Client: My target is a bacterial LysR substrate-binding domain-containing protein, possibly just one domain of it: MIKAEFGMIDEIDPKKDYSAYEPQNYHCIAIDDDLYLNAWWPKLLLMQTYFHSLDHPSQALARHGVTLIPPRSLPAFQEIVLSDRRINQDDQLVDLALKIQAAIDNQKFMIHYGV

My starting binder is a nanobody, numbered sequentially along its chain: QVQLVEYGGGSVQAGGYLRLSCVASGSISSFYRVGWYRQAPGKERELVASIRNDGSINYADSVKGRFTISRDNAKNTVYLQMNSLKPEDTAVYYCAALSVGGTIKRYWGQGTQVTVSS

The predicted pose of the binder on its target:
Amino acid sequence: MIKAEFGMIDEIDPKKDYSAYEPQNYHCIAIDDDLYLNAWWPKLLLMQTYFHSLDHPSQALARHGVTLIPPRSLPAFQEIVLSDRRINQDDQLVDLALKIQAAIDNQKFMIHYGV
Amino acid sequence: QVQLVEYGGGSVQAGGYLRLSCVASGSISSFYRVGWYRQAPGKERELVASIRNDGSINYADSVKGRFTISRDNAKNTVYLQMNSLKPEDTAVYYCAALSVGGTIKRYWGQGTQVTVSS
Repeated sequence: MIKAEFGMIDEIDPKKDYSAYEPQNYHCIAIDDDLYLNAWWPKLLLMQTYFHSLDHPSQALARHGVTLIPPRSLPAFQEIVLSDRRINQDDQLVDLALKIQAAIDNQKFMIHYGV
Repeated sequence: QVQLVEYGGGSVQAGGYLRLSCVASGSISSFYRVGWYRQAPGKERELVASIRNDGSINYADSVKGRFTISRDNAKNTVYLQMNSLKPEDTAVYYCAALSVGGTIKRYWGQGTQVTVSS
């Protein structure tokens, strides 16, 4: 089972390269990539993000490496998660929705680690 | 603020039954998802059963066919009927509600003990 990881950055550093693998620093949770993120891919392509650092604007989630998800894109991400009916049986999706909401409420970036 | 209170826990012998109630202080029909969880000593909390606002229902494999979740909107209550109880069902049972109106938040009850003796 391939897992993606999602965390929250307390204070984004506009000069930092976030490509180092340090998920414990961001309180990451794991989501099944091949069950959920792969299925969401057409909608994720519409989301504005950054790969590795704020110098690299991009879309969707990086297949390999790090994605930074700005607060302005988190409502779209939340809608994708809440639209998946499997949230009724899988607390991975509930936990993700709650983490996205915390980031929205506190205007924080989220960080995503791809495979 | 939403408050959830669980009722109906207790001790029964294996093969017995119990019905748990989760009473909400607000309208239960407004919750996106209400679930029953359980936590045995030394184990992680696990989802047992859940009901969505569209009426769809889910059960953990370990309780399928034995447990039934239902709701009564007039009483602001979600029930868990537990039949054919096993010692492995011994745990503290919690209800939790996920609200998505406005901000997204999960509310937990304080829990009720269920003990199944062999």

Where does it sit?

Consultant: On a helical patch running from the target's Gln78 to Asp105. The binder's CDR2 faces target Arg85, Asn88 and Gln89; CDR1 reaches Leu82, Ile87, Asn88 and Asp91; and CDR3 covers a stretch including Val94, Asp95, Leu98 and Gln101. All structures and changes in binding here are computed, not measured.

Client: Does p.Ile104Val + p.Lys105Arg hurt binding?

Consultant: No, it is predicted to help greatly, making this the best design so far. In CDR3, Val104 gives up isoleucine's contact with target Leu82 but gains Ala97 and a backbone hydrogen bond to Gln101. The smaller side chain may let the loop settle closer. Binder Arg105 only grazes the target, and Thr103 loses its hydrogen bond to target Asp105. Neither substitution can be credited alone.

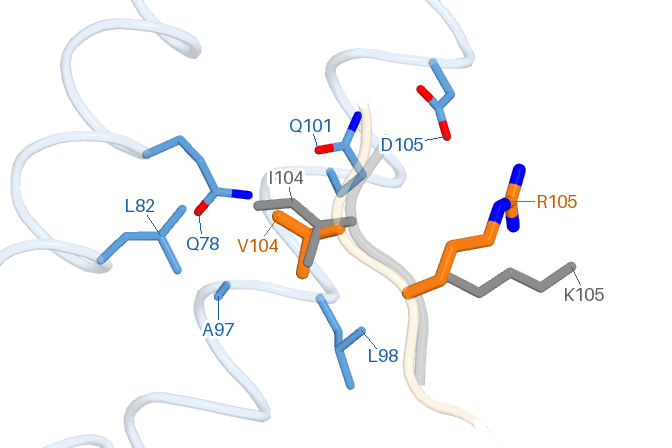
p.Ile104Val + p.Lys105Arg near target Gln78, Ala97 and Gln101, with old side chains gray, new ones orange and target residues blue. Dashes in these pictures mark polar contacts in a single prediction; the text counts only contacts that most of the models share.

Client: What does p.Arg105Trp do to the strength of the complex?

Consultant: It weakens it in the prediction, so arginine stays. Tryptophan still brushes target Leu98 but loses the faint contact with Asp105. A flexible, positive side chain may suit this edge better than a bulky ring.

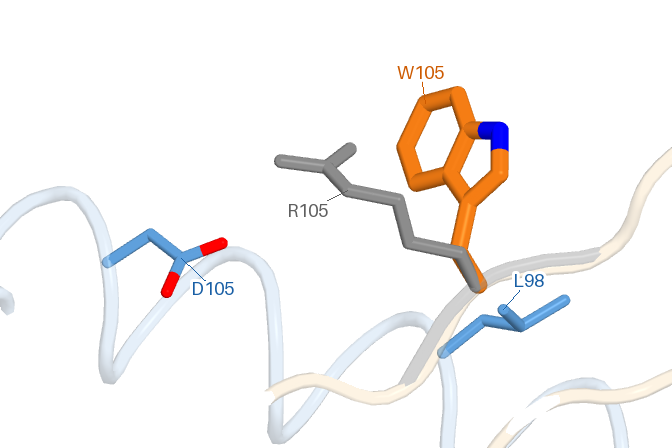
p.Arg105Trp beside target Leu98 and Asp105.

Client: With p.Val100Ile + p.Thr103Asn + p.Val104Ile, would the binder hold on more firmly?

Consultant: No, far less firmly by prediction, and the variant is dropped. These CDR3 positions ordinarily meet target Leu82, Gln101, Gln78 and Ala97. Enlarging them together might crowd the loop, but no reliable placement emerges to show it.

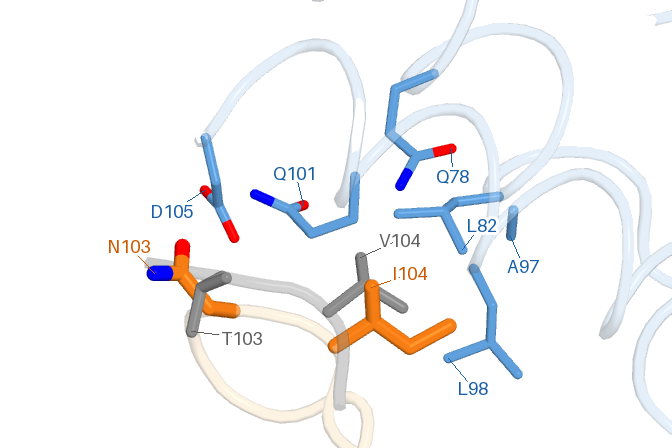
p.Val104Ile and p.Thr103Asn near target Gln78, Ala97 and Gln101.

Client: Characterise the effect of p.Arg52Tyr + p.Asn58Gln + p.Arg106Phe.

Consultant: Very unfavourable: predicted binding suffers, and none is kept. Binder Arg52 normally lies against target Arg85 and Asn88, and binder Asn58 against Gln89. Phenylalanine cannot replace the salt bridge from binder Arg106 to target Asp95, a plausible cost, though the variant's position is too uncertain to assign blame.

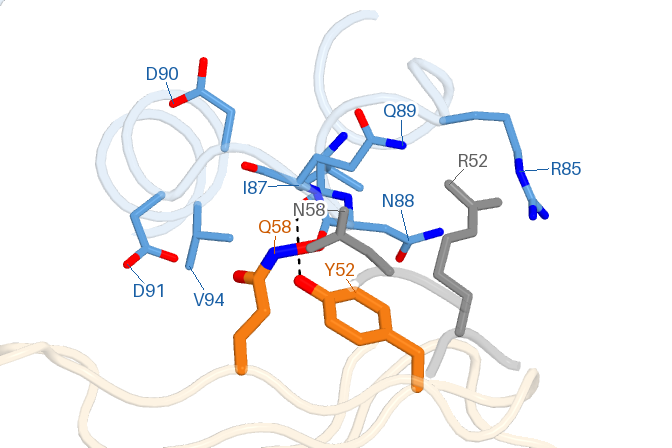
p.Arg52Tyr and p.Asn58Gln near target Arg85, Asn88 and Gln89.

Client: Should I expect p.Arg52Leu to leave binding intact, or change it?

Consultant: Expect a large change for the better; this becomes the best design so far. Arginine at this CDR2 position puts a positive charge beside the target's own Arg85. Leucine keeps contact with Arg85 and Asn88 and adds a backbone hydrogen bond to Asn88. Relief of the repulsion is the likely reason.

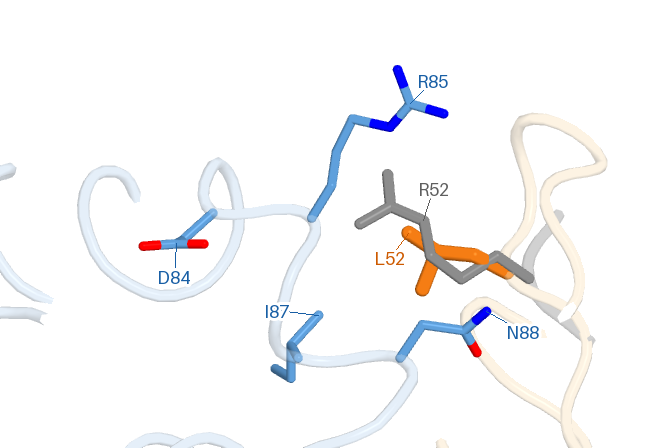
p.Arg52Leu beside target Arg85 and Asn88.

Client: Could p.Tyr32His + p.Ser50Gln + p.Arg106Lys boost affinity?

Consultant: No, it is predicted to reduce it sharply, and is set aside. Binder His32 leaves target Leu82 and Ile87 to hydrogen-bond with Asn88. Binder Gln50 loses serine's hydrogen bonds to Asn88, and Lys106 loses the bridge to target Asp95. Framework Tyr37 also parts from target Asp91, so the damage is widespread.

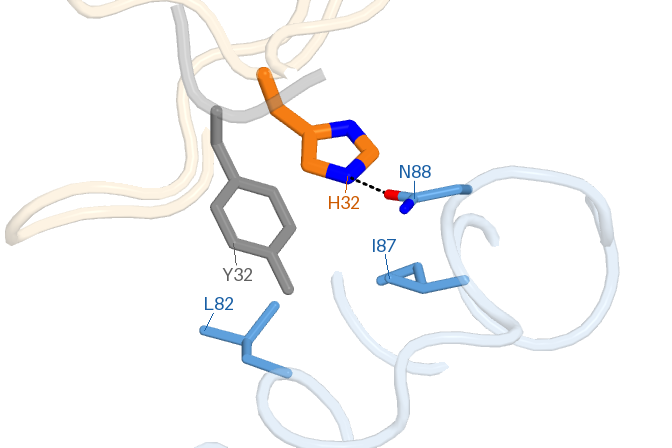
p.Tyr32His near target Leu82, Ile87 and Asn88.

Client: Does p.Arg33Asn hurt binding?

Consultant: Yes, severely in the prediction, so Arg33 remains. This CDR1 arginine forms a salt bridge with target Asp91 and hydrogen-bonds to the backbone of Ile87 and Asn88. Asparagine is shorter and uncharged, so presumably cannot span them; the variant finds no dependable fit.

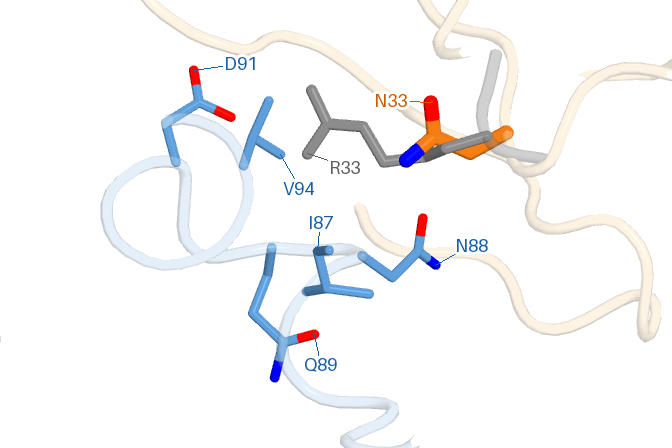
p.Arg33Asn laid onto the earlier design's pose, near target Ile87, Asn88 and Asp91.

Client: What does p.Tyr32Phe do to the complex?

Consultant: Nothing notable to its predicted strength, so the best design so far stands. Removing the hydroxyl forfeits a hydrogen bond to target Leu82's backbone, but the ring still rests against Leu82 and Ile87. That hydrophobic contact seems to matter more.

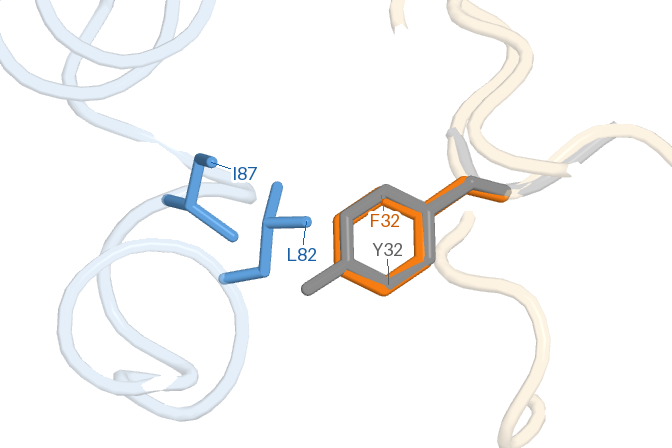
p.Tyr32Phe beside target Leu82 and Ile87.

Client: Would a binder carrying p.Arg33Glu + p.Val100Ile + p.Arg106His grip more firmly?

Consultant: No, the predicted grip is far weaker, and these are discarded. Glutamate would put a negative charge by target Asp91, histidine is a poor stand-in for arginine's bridge to Asp95, and isoleucine adds bulk by Leu82. Without a trustworthy complex, these remain inferences.

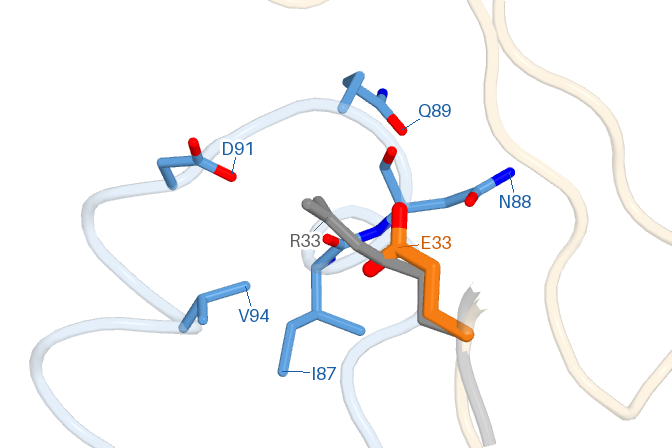
p.Arg33Glu laid onto the earlier design's pose, near target Asn88 and Asp91.

Client: How would you characterise p.Ile57Ser + p.Leu98Trp + p.Arg105Met?

Consultant: As strongly unfavourable for predicted binding; it goes no further. The binder's Ile57 and Arg105 only skim the target, whereas its Leu98 sits against target Val94. Tryptophan may be too large there, but the variant cannot be placed with confidence and the cause stays open.

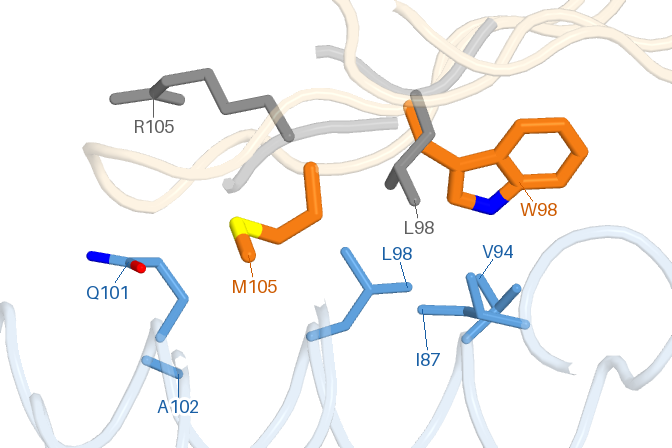
p.Leu98Trp and p.Arg105Met near the target's Val94, Leu98 and Gln101.

Client: Should I expect p.Tyr32Trp + p.Arg105Asn + p.Arg106Ile to change binding?

Consultant: Yes, expect it to be much worse, so nothing carries forward. Binder Trp32 loses target Ile87 and hardly reaches Leu82. Binder Ile106 keeps target Leu98 but loses Val94 and the Asp95 salt bridge, while binder Asn105 stays peripheral. Hydrogen bonds from binder Arg33 and Leu52 to target Asn88 also disappear.

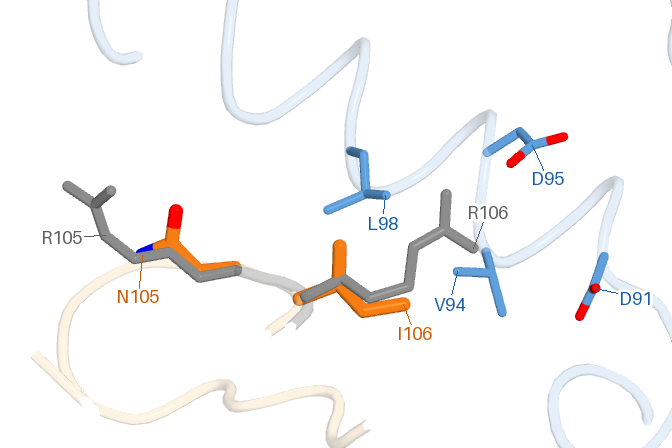
p.Arg106Ile and p.Arg105Asn near target Val94, Asp95 and Leu98.

Client: Could p.Tyr32Leu + p.Asp54Leu + p.Arg105Lys strengthen binding?

Consultant: No, predicted binding falls steeply, and the variant is rejected. It removes the ring facing target Leu82 and Ile87, and the CDR2 aspartate that pairs with target Arg85. Either loss could matter, but no convincing arrangement emerges to inspect.

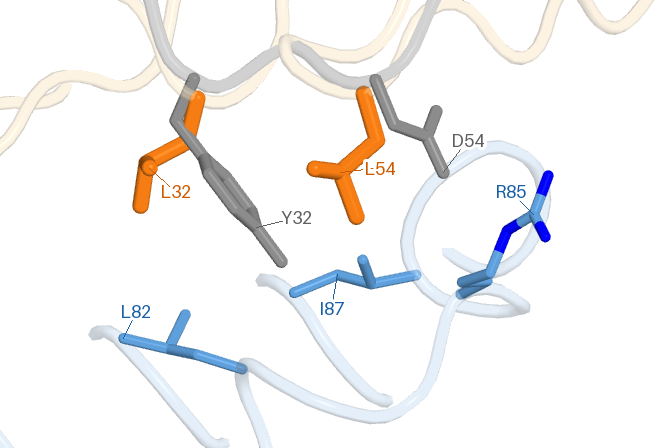
p.Tyr32Leu and p.Asp54Leu laid onto the earlier design's pose, near target Leu82, Arg85 and Ile87.

Client: Does p.Leu52Arg + p.Val100Ile hurt binding?

Consultant: Yes, by a wide predicted margin, so leucine and valine stay. Arginine brings back the like charge beside target Arg85, undoing an earlier gain. Binder Ile100 touches target Leu82 just as valine does, and its share of the loss is unclear.

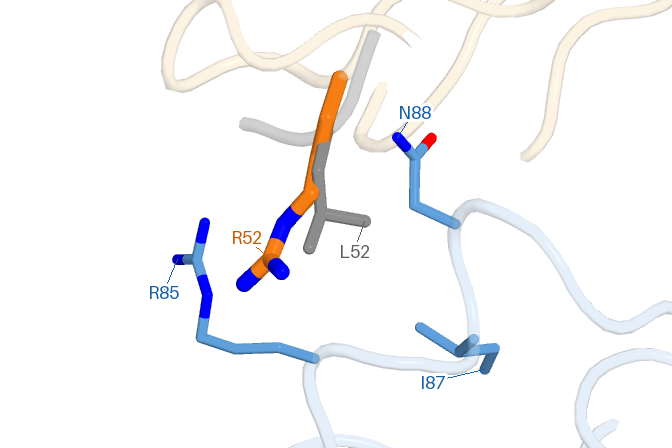
p.Leu52Arg beside target Arg85, Ile87 and Asn88.

Client: What does p.Tyr32Phe + p.Asn58Tyr + p.Gly101Glu do to the complex?

Consultant: It strengthens it in the prediction, giving a new best design so far. Binder Phe32 keeps target Leu82 and Ile87. In CDR2, Tyr58 lies against target Gln89 but gives up Asn88, while CDR3's Glu101 makes no lasting contact. Binder Ser56 gains a hydrogen bond to target Arg85 and binder Arg33 gains contact with Val94, though Leu52 loses its hydrogen bond to target Asn88. Since p.Tyr32Phe alone is neutral, the other substitutions probably contribute, but the contacts don't say which.

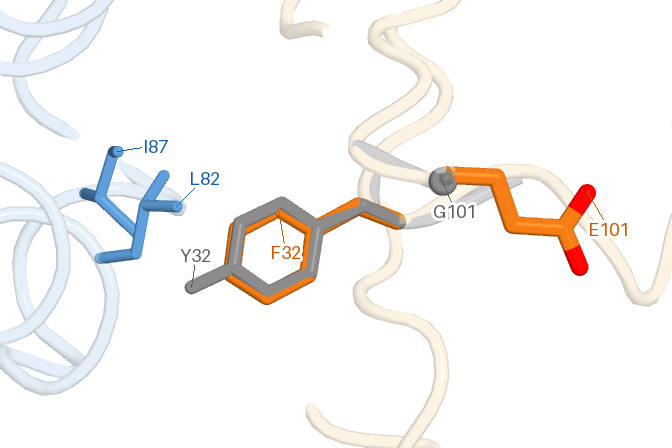
p.Tyr32Phe and p.Gly101Glu, with target Leu82 and Ile87.

Client: With p.Arg105Lys, would the binder hold on more firmly?

Consultant: No, about as firmly by prediction, and arginine is retained. Both side chains are positive and merely graze target Leu98. This suggests that the earlier gain from p.Ile104Val + p.Lys105Arg owes more to valine, although the surrounding sequence now differs.

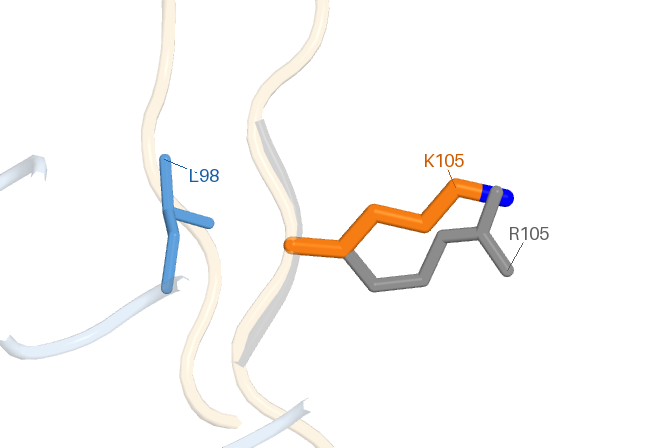
p.Arg105Lys beside target Leu98.

Client: Characterise the effect of p.Thr103Leu + p.Val104Ala.

Consultant: Highly unfavourable: modelled binding suffers, and neither is adopted. Binder Leu103 still touches target Gln101 but lacks threonine's hydrogen-bonding hydroxyl. Binder Ala104 keeps its backbone bond to Gln101 yet no longer reaches Gln78 or Ala97. The loop appears to lose both a polar anchor and a snug fit.

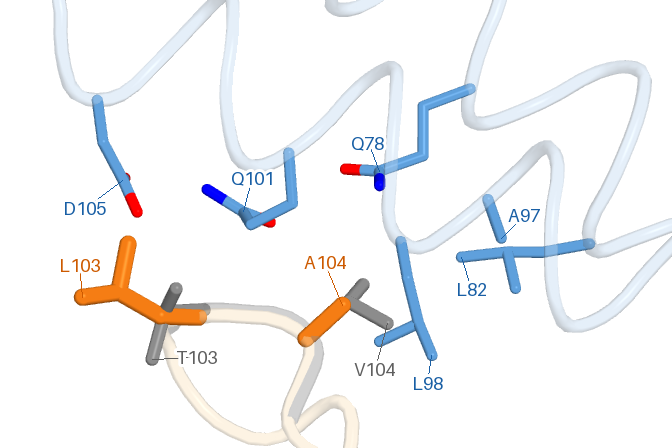
p.Val104Ala and p.Thr103Leu near target Gln78, Ala97 and Gln101.

Client: Should I expect p.Arg33Ala to leave binding intact?

Consultant: No, expect a large change for the worse; arginine stays. Alanine offers nothing to bridge target Asp91 or hydrogen-bond with the backbone of Ile87 and Asn88, and no credible complex results. As with asparagine, the lost reach and charge are the likely cause.

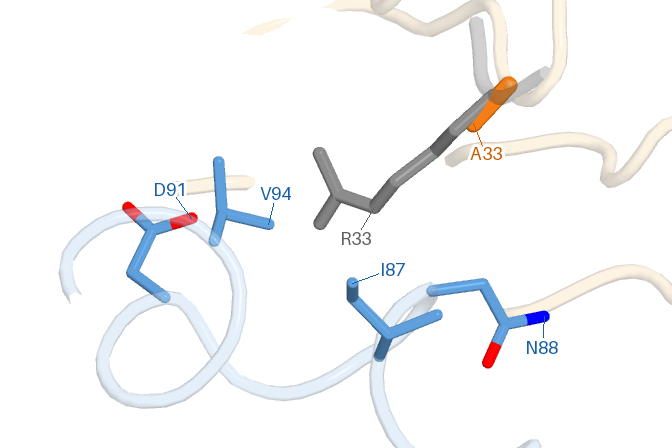
p.Arg33Ala near target Ile87, Asn88, Asp91 and Val94.

Client: Which design comes out best overall?

Consultant: The one carrying p.Tyr32Phe + p.Arg52Leu + p.Asn58Tyr + p.Gly101Glu + p.Ile104Val + p.Lys105Arg. Its interface is confidently modelled, and it is predicted to bind far better than the starting nanobody: QVQLVEYGGGSVQAGGYLRLSCVASGSISSFFRVGWYRQAPGKERELVASILNDGSIYYADSVKGRFTISRDNAKNTVYLQMNSLKPEDTAVYYCAALSVEGTVRRYWGQGTQVTVSS

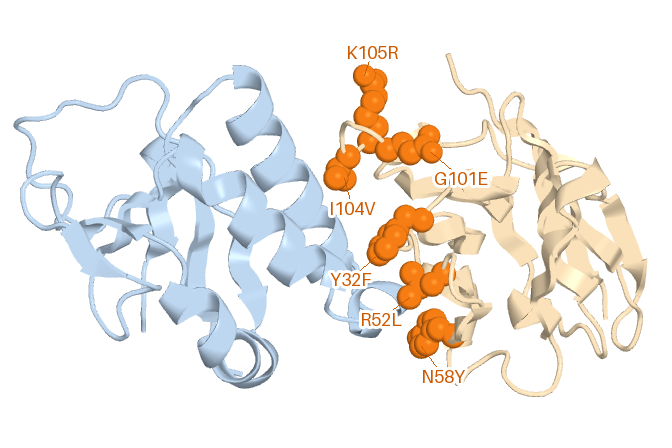
The whole final complex, with the target pale blue, the binder pale orange and side chains that differ from the start as orange spheres.

Client: So what does this target want from a binder?

Consultant: The predictions most clearly favour arginine at binder position 33, engaging target Asp91 and the nearby backbone, and uncharged leucine over arginine at 52, beside target Arg85. At binder position 32, a phenylalanine or tyrosine ring suits target Leu82 and Ile87. Position 105 is peripheral and accepts arginine or lysine.

Other preferences rest on combined substitutions and are less certain. They favour binder Ser50 hydrogen-bonding to target Asn88, binder Asp54 and Arg106 pairing with target Arg85 and Asp95, and binder Thr103 and a medium-sized Val104 fitting around target Gln101. Binder Tyr58 and Glu101 come with a gain that neither can claim alone.

The predictions argue against shortening Arg33, placing positive charge beside target Arg85, putting tryptophan at binder position 105 and, more tentatively, enlarging the CDR3 side chains that lie against the target or giving up its salt bridge to Asp95.